The surface this nanobody covers on RelE, an addiction module toxin from Methanobrevibacter, runs along the target's N-terminal strand. On one side lie helices bearing aliphatic residues and lysines; on the other, neighbouring strands present an aromatic patch bordered by acidic residues.

Target sequence: MKKYKIQIIRKYKNYLDDLKKSNLSLQNQLCDKIKEIQKNPYKSKFKTIKNTDGCRRARSGDYRIIYFVERETIFITKIDLRKNIYKSNSNVKNFNNNIT

Starting nanobody: EVQLVESGGGVVQPGGSLRLSCAASGFTISGYNMYWYRQAAGIERELIASIEVIDIIDYVDSVKGRFTISRDNSENTMYLQMNSLRAEDTGLYYCAKDNIGGLDESPRGIRVSPVWGQGTLVTVSS

Co-folded model of the target and the binder:
């Protein structure tokens, strides 16, 4: 059995399911990155995010996948397009305000 | 109400095949990690197969190449195809649902237990 299980917050699970219809290539790209995270969530290229209680990020093209690990489960908590994060209202309380 | 109902168990000879079903109600099976466990007499339940969100599949070594997990989202049902059955495969087979899938927010610090079915008996004997 693989050491780590994947869980995805419902909002982003639904987003991935919608991509099956609207952009299968992107859906495959993001799912392949999630599988890479599952094999080793602690690779050095998956950087920790300061002041987020151990969250990490993985890049997939113009997208970022945010996750943390607890009790051998990887929780995918956010899938964001970098352009959308950059274009988002600065009032959004998220990593964009804390990372730049 | 969340329910899982296993079926398809029975008595088979060594080398035979069975297909187990896990019918789910009260939730959408594709949104959750789903598992097959088995329990032989006097032994604790053993996780033997999993099908995770985005269809990540895994098996314990003892069943790899012989057992195949799948799900049919239109039937809201998970399956375990068991081929080349051995006497050691005898036991009570359970399906299970992970309680932390489908959450709207991060479940930090939340303790969860699987939801179980009642099991279906598989007996492999000559």
């Amino acid at each position: 059995m693989k050491k780590y299980k994947i869980q995805i917050i419902r909002k982003y699970k639904n987003y991935l399911d919608d991509l099956k219809k609207s952009n299968l290539s992107l859906q495959n790209q993001l799912c392949d990155k999630i599988k890479e995270i599952q094999k080793n969530p602690y690779k050095s290229k998956f950087k920790t995010i300061k002041n987020t209680d151990g969250c990490r990020r993985a890049r997939s093209g113009d997208y970022r996948i945010i996750y943390f690990v607890e009790r051998e489960t990887i929780f995918i908590t956010k899938i964001d397009l970098r352009k959308n994060i950059y274009k988002s209202n600065s009032n959004v309380k998220n990593f964009n305000n804390n990372i730049t | 109400e969340v329910q899982l109902v296993e079926s398809g168990g029975g008595v088979v000879q060594p080398g035979g095949s069975l297909r187990l079903s896990c019918a789910a109600s009260g939730f959408t099976i594709s949104g959750y990690n789903m598992y097959w466990y088995r329990q032989a007499a006097g032994i604790e339940r053993e996780l033997i197969a999993s099908i995770e969100v985005i269809d990540i599949i895994d098996y314990v070594d003892s069943v790899k190449g012989r057992f195949t997990i799948s799900r049919d989202n239109s039937e809201n049902t998970m399956y375990l195809q068991m081929n080349s059955l051995r006497a050691e495969d005898t036991g009570l087979y359970y399906c299970a649902k992970d309680n932390i899938g489908g959450l709207d927010e991060s479940p930090r610090g939340i303790r969860v237990s699987p939801v179980w079915g009642q099991g279906t008996l598989v007996t492999v004997s000559s």

Numbering is sequential along each chain, without an antibody scheme. At the start, the binder's CDR2 spans the helical side and the target's N-terminus, while CDR3 follows target Gln7 to Arg10 and crosses target Phe68 and Phe75. All structures and changes in binding described here are computed, and none is measured. Each variant is made from the parent, the best design so far, and its edits are dropped unless it becomes the new parent.

Gly101Ala, in CDR3, leaves predicted binding essentially unchanged. Both residues hydrogen bond to target Gln7 through the backbone, so the added methyl appears to be tolerated without contributing anything. The parent keeps its glycine.

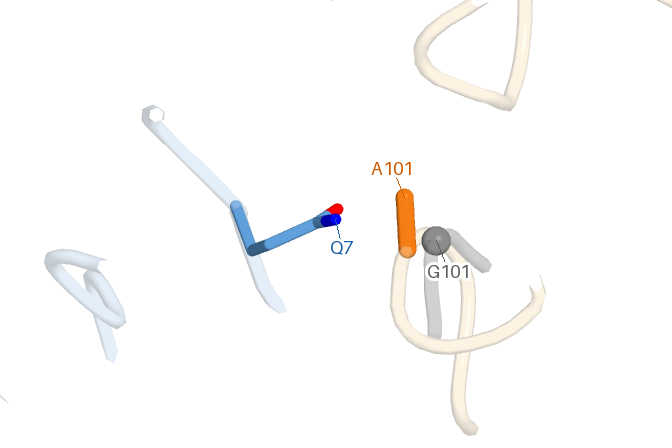
Gly101Ala beside target Gln7, with the old side chain in gray, the new one in orange and the target in blue. Dashes in these pictures mark polar contacts in a single prediction; some don't hold up in repeat predictions, and the text doesn't count them.

With Ser30Gln/Ser106Ile, predicted affinity increases, and this variant becomes the parent. In CDR1, Ser30 only grazes target Lys13, whereas Gln30 makes a backbone hydrogen bond to it and also bonds to target Asp17. In CDR3, Ser106 rests on target Phe68, while Ile106 lies against target Ile9 and Phe75, and binder Ile110 takes over from Pro107 on that ring. Both the added hydrogen bonds and the nonpolar packing could help, and neither edit can claim the gain alone.

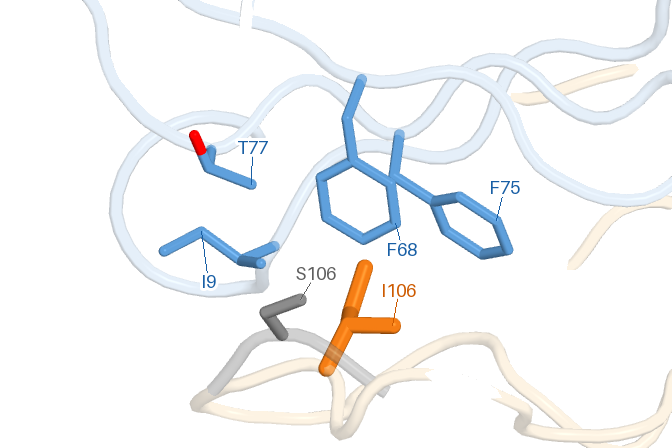
Ser106Ile among target Ile9, Phe68, Phe75 and Thr77.

Glu52Thr, in CDR2, is predicted to bind more weakly. The parent's glutamate hydrogen bonds to target Gln38, which threonine is probably too short to reach. The variant has no reliably modelled binding position, however, so the cause is uncertain.

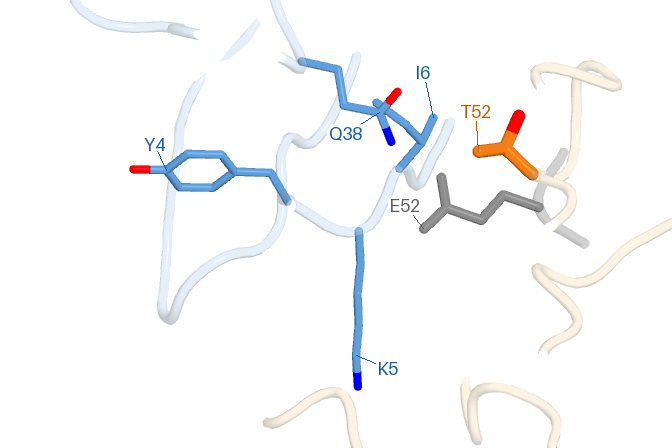
Glu52Thr near target Tyr4, Lys5, Ile6 and Gln38.

Asp98Ser/Ile106Trp greatly reduces predicted binding. In the parent's CDR3, Asp98 hydrogen bonds to target Gln7 and Ile106 fits against target Ile9 and Phe75. The variant cannot be placed with confidence; serine may fall short of the glutamine, tryptophan may crowd the aromatic patch, or both.

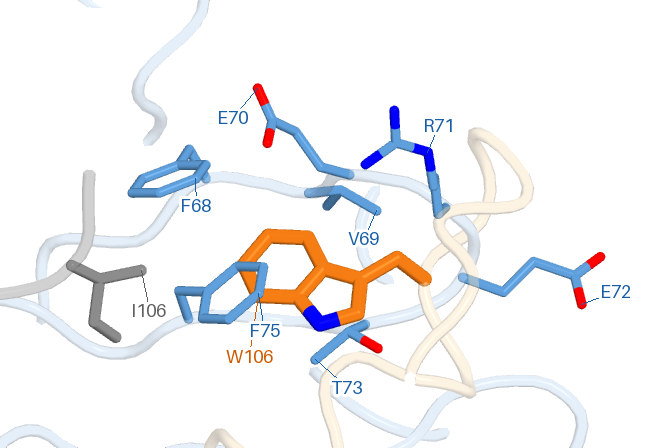
Ile106Trp, overlaid on the parent's pose, with target Phe68, Glu70, Arg71 and Phe75.

Glu52Tyr/Asp58Tyr underperforms in silico by a wide margin. The edits remove Glu52, which bonds to target Gln38, and Asp58, which touches target Met1 and engages both the backbone and the charge of target Lys2. No dependable complex emerges, but two bulky, neutral rings are plausibly poor substitutes for these CDR2 carboxylates.

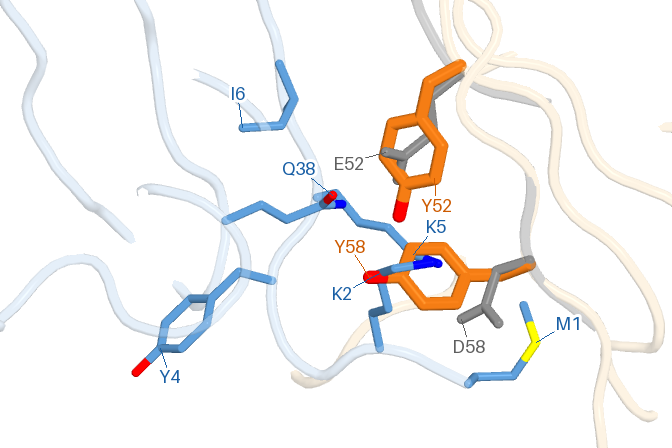
Glu52Tyr/Asp58Tyr, overlaid on the parent's pose, with target Met1, Lys2, Ile6 and Gln38.

Asp104Tyr is predicted to be harmful. This CDR3 aspartate forms a salt bridge with target Arg10, whereas tyrosine merely leans against the arginine. Surface contact apparently does not repay the lost charge pairing.

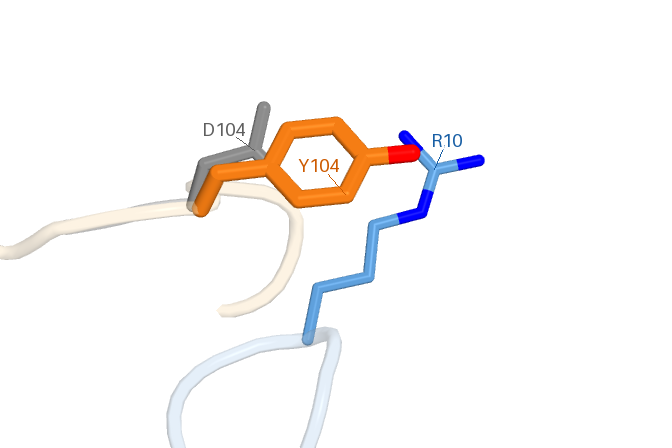
Asp104Tyr beside target Arg10.

With Ile106Thr, predicted affinity decreases. Threonine keeps the branched shape of isoleucine but is smaller and more polar, which likely suits target Ile9 and Phe75 less well. That inference rests on the parent's contacts, since the variant's placement is unresolved.

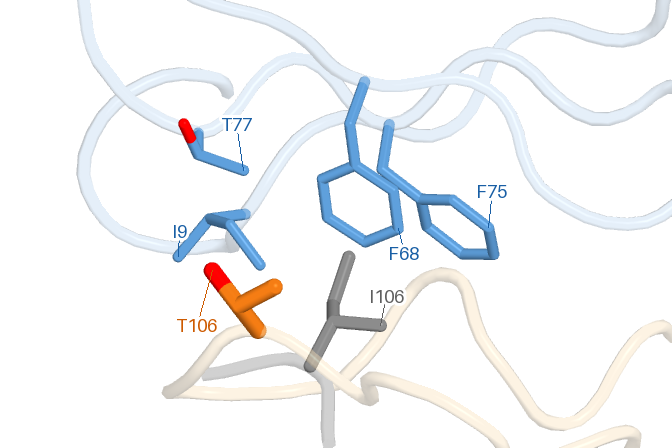
Ile106Thr with target Ile9, Phe68, Phe75 and Thr77.

Ile100Phe, in CDR3, reduces predicted binding. Like isoleucine, the ring contacts target Gln7 and Phe75, and the residue adds a backbone hydrogen bond to Gln7. Elsewhere, binder Ile110 leaves target Phe75 and binder Gln30 loses its bond to target Lys13, suggesting that the larger side chain is accommodated at a cost to the surrounding fit.

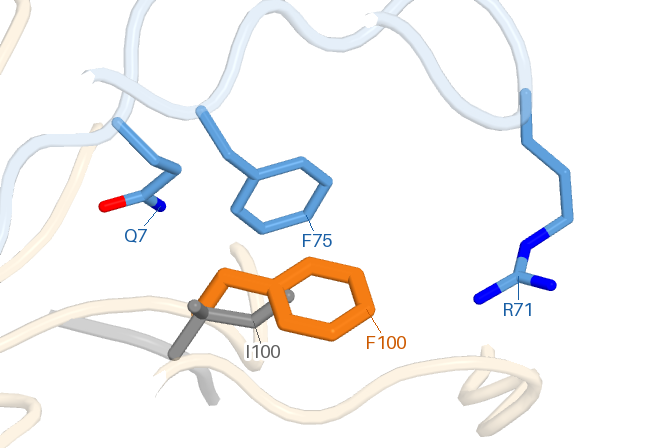
Ile100Phe with target Gln7, Arg71 and Phe75.

Gly102Leu is predicted to bind much more tightly and becomes the parent. This CDR3 position keeps its backbone hydrogen bond to target Arg10 and gains a side chain that nestles against target Ile8, Arg10 and Lys13. Arginine and lysine have long hydrocarbon stems, so leucine can find nonpolar surface even among charged residues. Covering it seems to outweigh the loss of some CDR1 and CDR2 contacts, including that of binder Val53 with target Ile8.

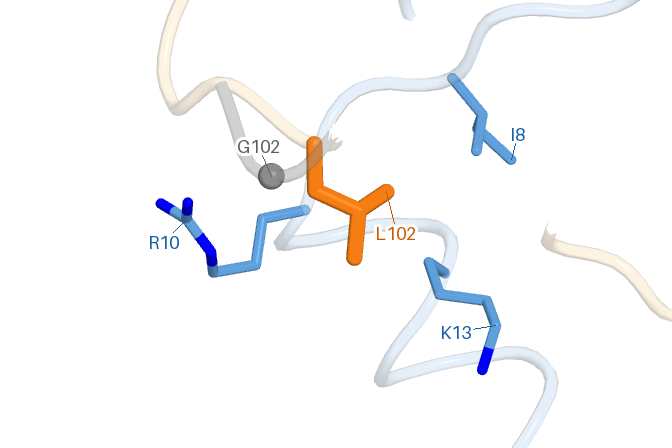
Gly102Leu among target Ile8, Arg10 and Lys13.

For Asp98Arg/Ile106Leu, predicted affinity decreases sharply. In this parent, Asp98 pairs with target Lys5 as well as bonding to Gln7, and Ile106 touches target Ile9, Phe68 and Phe75. Arginine would bring a positive charge toward the lysine, and leucine would reshape the nonpolar fit. The modelled complex is unreliable, and the two effects cannot be separated.

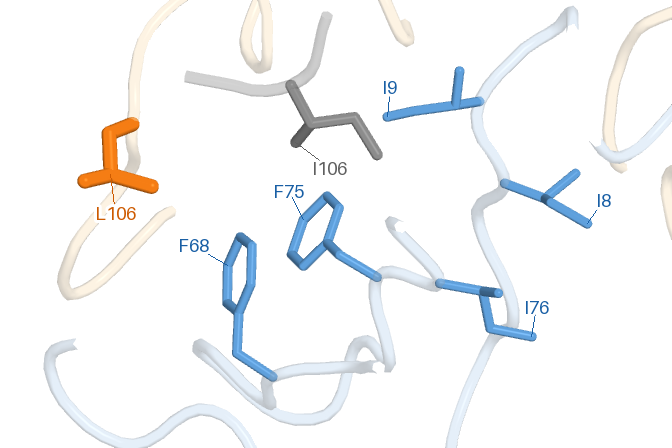
Ile106Leu, overlaid on the parent's pose, with target Ile9, Phe68 and Phe75.

Ile56His, in CDR2, is predicted to be very harmful. Histidine retains the contacts with target Ile34 and Lys35 and even adds a hydrogen bond to target Gln38, so the local contacts do not explain the result. A polar ring may suit this helix face poorly, and CDR3 contacts also shift, with binder Ile106 losing target Ile9 and Phe75.

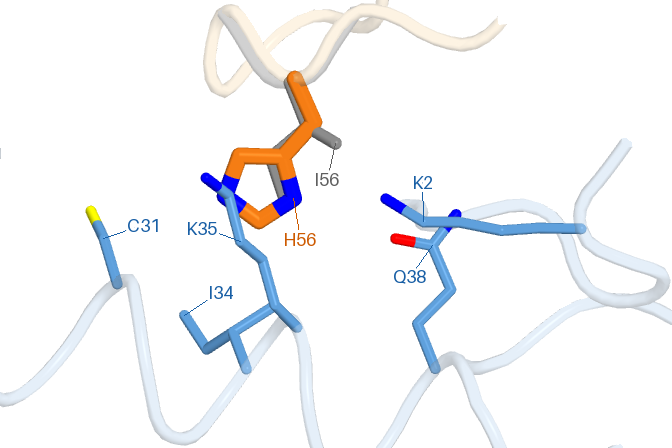
Ile56His with target Cys31, Ile34, Lys35 and Gln38.

Gly109Ala/Arg111Glu is predicted to bind far more weakly. In the parent's CDR3, the Gly109 backbone hydrogen bonds to target Glu70 and Arg71, while Arg111 just brushes the latter. The loop may need a conformation that favors glycine, or the new glutamate may be repelled by target Glu70. Without a trustworthy structure of the variant, both ideas remain conjecture.

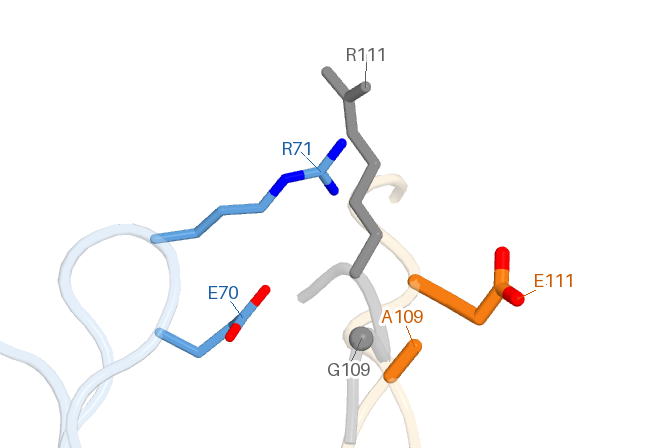
Gly109Ala/Arg111Glu beside target Glu70 and Arg71.

With Leu103Trp/Asp104Gln, predicted binding is strongly reduced. The parent holds target Arg10 through a backbone-to-backbone hydrogen bond from Leu103 and the salt bridge from Asp104, and both disappear. Gln104 finds no lasting partner, while Trp103 settles on target Gln7, Ile9 and Phe75, apparently displacing binder Ile106 from the latter two. Either edit could account for much of the loss.

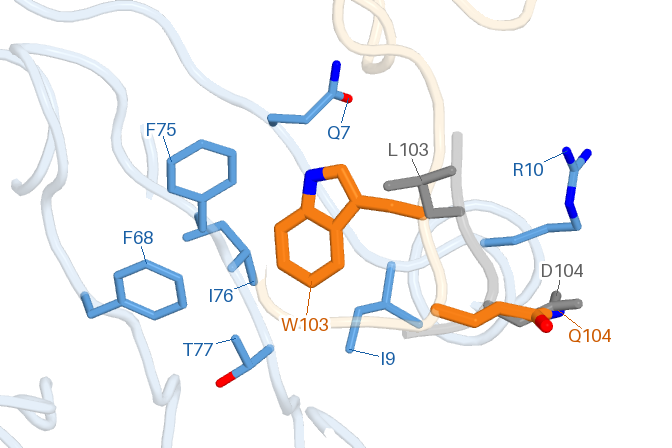
Leu103Trp/Asp104Gln with target Gln7, Ile9, Arg10 and Phe75.

Ile54Asp/Gly101Ser heavily underperforms the parent in silico. Ile54 in CDR2 sits against target Ile8 and Ile34, whereas Gly101 now hardly meets target Gln7. Putting a carboxylate against nonpolar residues is a plausible cause, but the edits come together and the variant's binding geometry is uncertain.

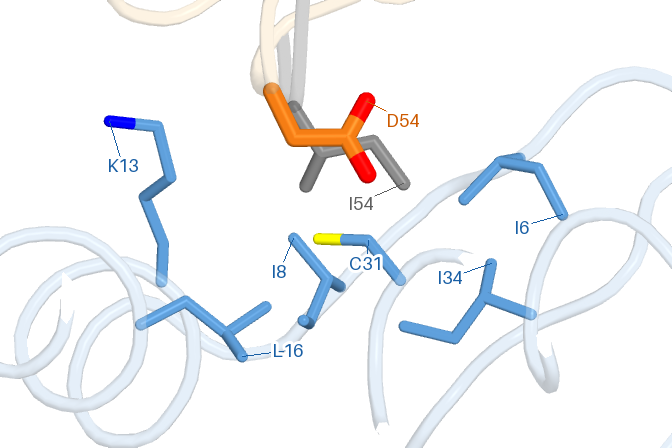
Ile54Asp, overlaid on the parent's pose, with target Ile8, Lys13, Leu16 and Ile34.

Asp58Ser/Ile110Gln brings a large decrease in predicted affinity. Ser58 still touches target Met1 but gives up the aspartate's packing and hydrogen bond with target Lys2. Gln110 leaves target Phe75 and only skims Glu70 and Arg71, and binder Arg108 loses its salt bridge to target Glu70. Contacts are lost in both CDR2 and CDR3, so the edits may share the cost.

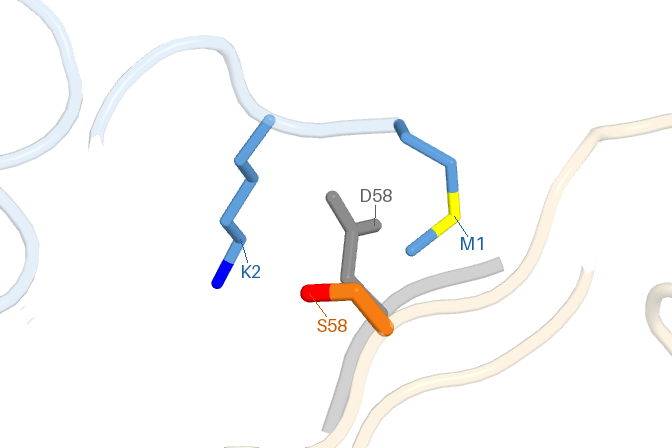
Asp58Ser beside target Met1 and Lys2.

Glu52Thr, now made in the parent carrying Leu102, improves predicted binding and is carried forward. Threonine stays against target Ile6 while giving up the glutamate's hydrogen bonds to that residue's backbone and to target Gln38, so the contacts offer no clear reason for the gain. The same edit is unfavorable in the earlier parent, which differs only at position 102. Its value therefore appears to depend on context, perhaps on how Leu102 alters the seating of CDR2.

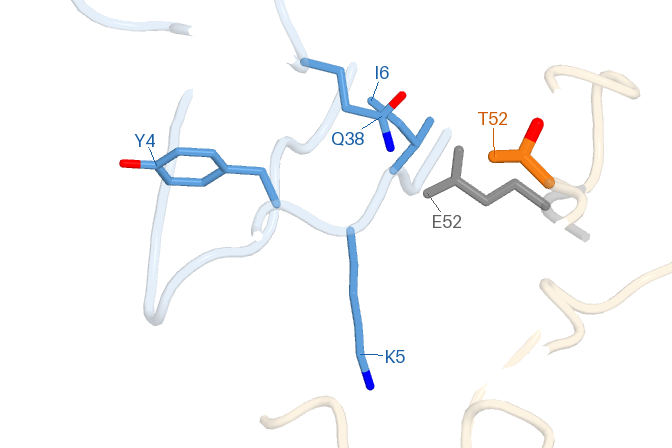
Glu52Thr with target Tyr4, Lys5, Ile6 and Gln38.

Leu102Asp is predicted to bind more weakly. Aspartate still touches target Arg10 and Lys13 and forms a salt bridge with the arginine, but the backbone hydrogen bond to it is gone. Despite the positive neighbours, that bond and a nonpolar side chain seem to be worth more here than a complementary charge.

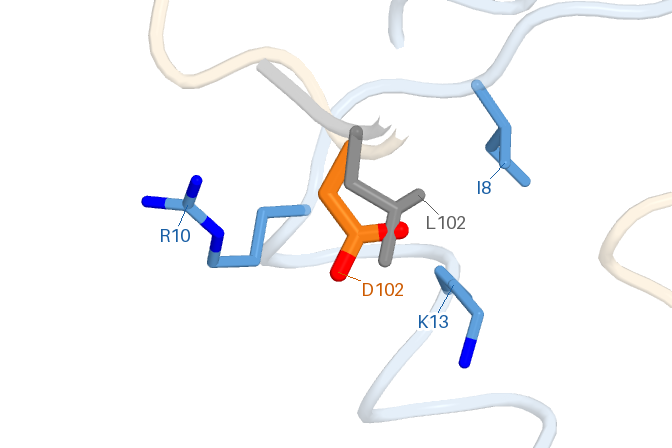
Leu102Asp among target Ile8, Arg10 and Lys13.

The best design overall carries Ser30Gln/Glu52Thr/Gly102Leu/Ser106Ile. It is predicted to bind far more tightly than the start, and its interface is modelled with confidence.

Final sequence: EVQLVESGGGVVQPGGSLRLSCAASGFTIQGYNMYWYRQAAGIERELIASITVIDIIDYVDSVKGRFTISRDNSENTMYLQMNSLRAEDTGLYYCAKDNIGLLDEIPRGIRVSPVWGQGTLVTVSS

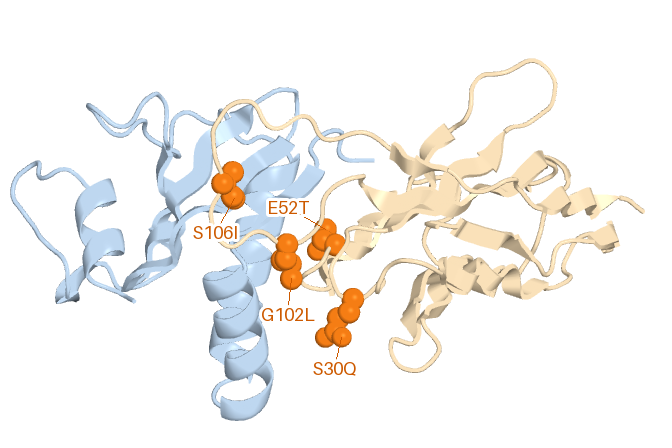
The whole final complex, with the target in pale blue, the binder in pale orange and the side chains that differ from the start as orange spheres.

On this target, the predictions favor aliphatic side chains on both sides of the N-terminal strand. The clearest case is binder Leu102 against the stems of target Arg10 and Lys13. Binder Ile54 and Ile56 cover the helical face around target Ile34, while binder Ile106 and Ile110 cover the patch around target Phe75. Threonine at binder position 52 is favored only with Leu102 present, and the separate value of Gln30 is unknown.

The predictions also favor keeping the polar anchors: binder Asp104 for target Arg10 and, on the weaker evidence of paired edits, Asp98 for target Lys5 and Gln7, Asp58 for the backbone of target Lys2, and Gly109 for target Glu70. Binder Arg108, never varied, pairs with target Asp53 and Glu70. They argue against polar replacements at binder positions 56, 102 and 106, and against aromatic rings in place of Ile100 or the acidic anchors, even when the replacement offers a new hydrogen bond or salt bridge.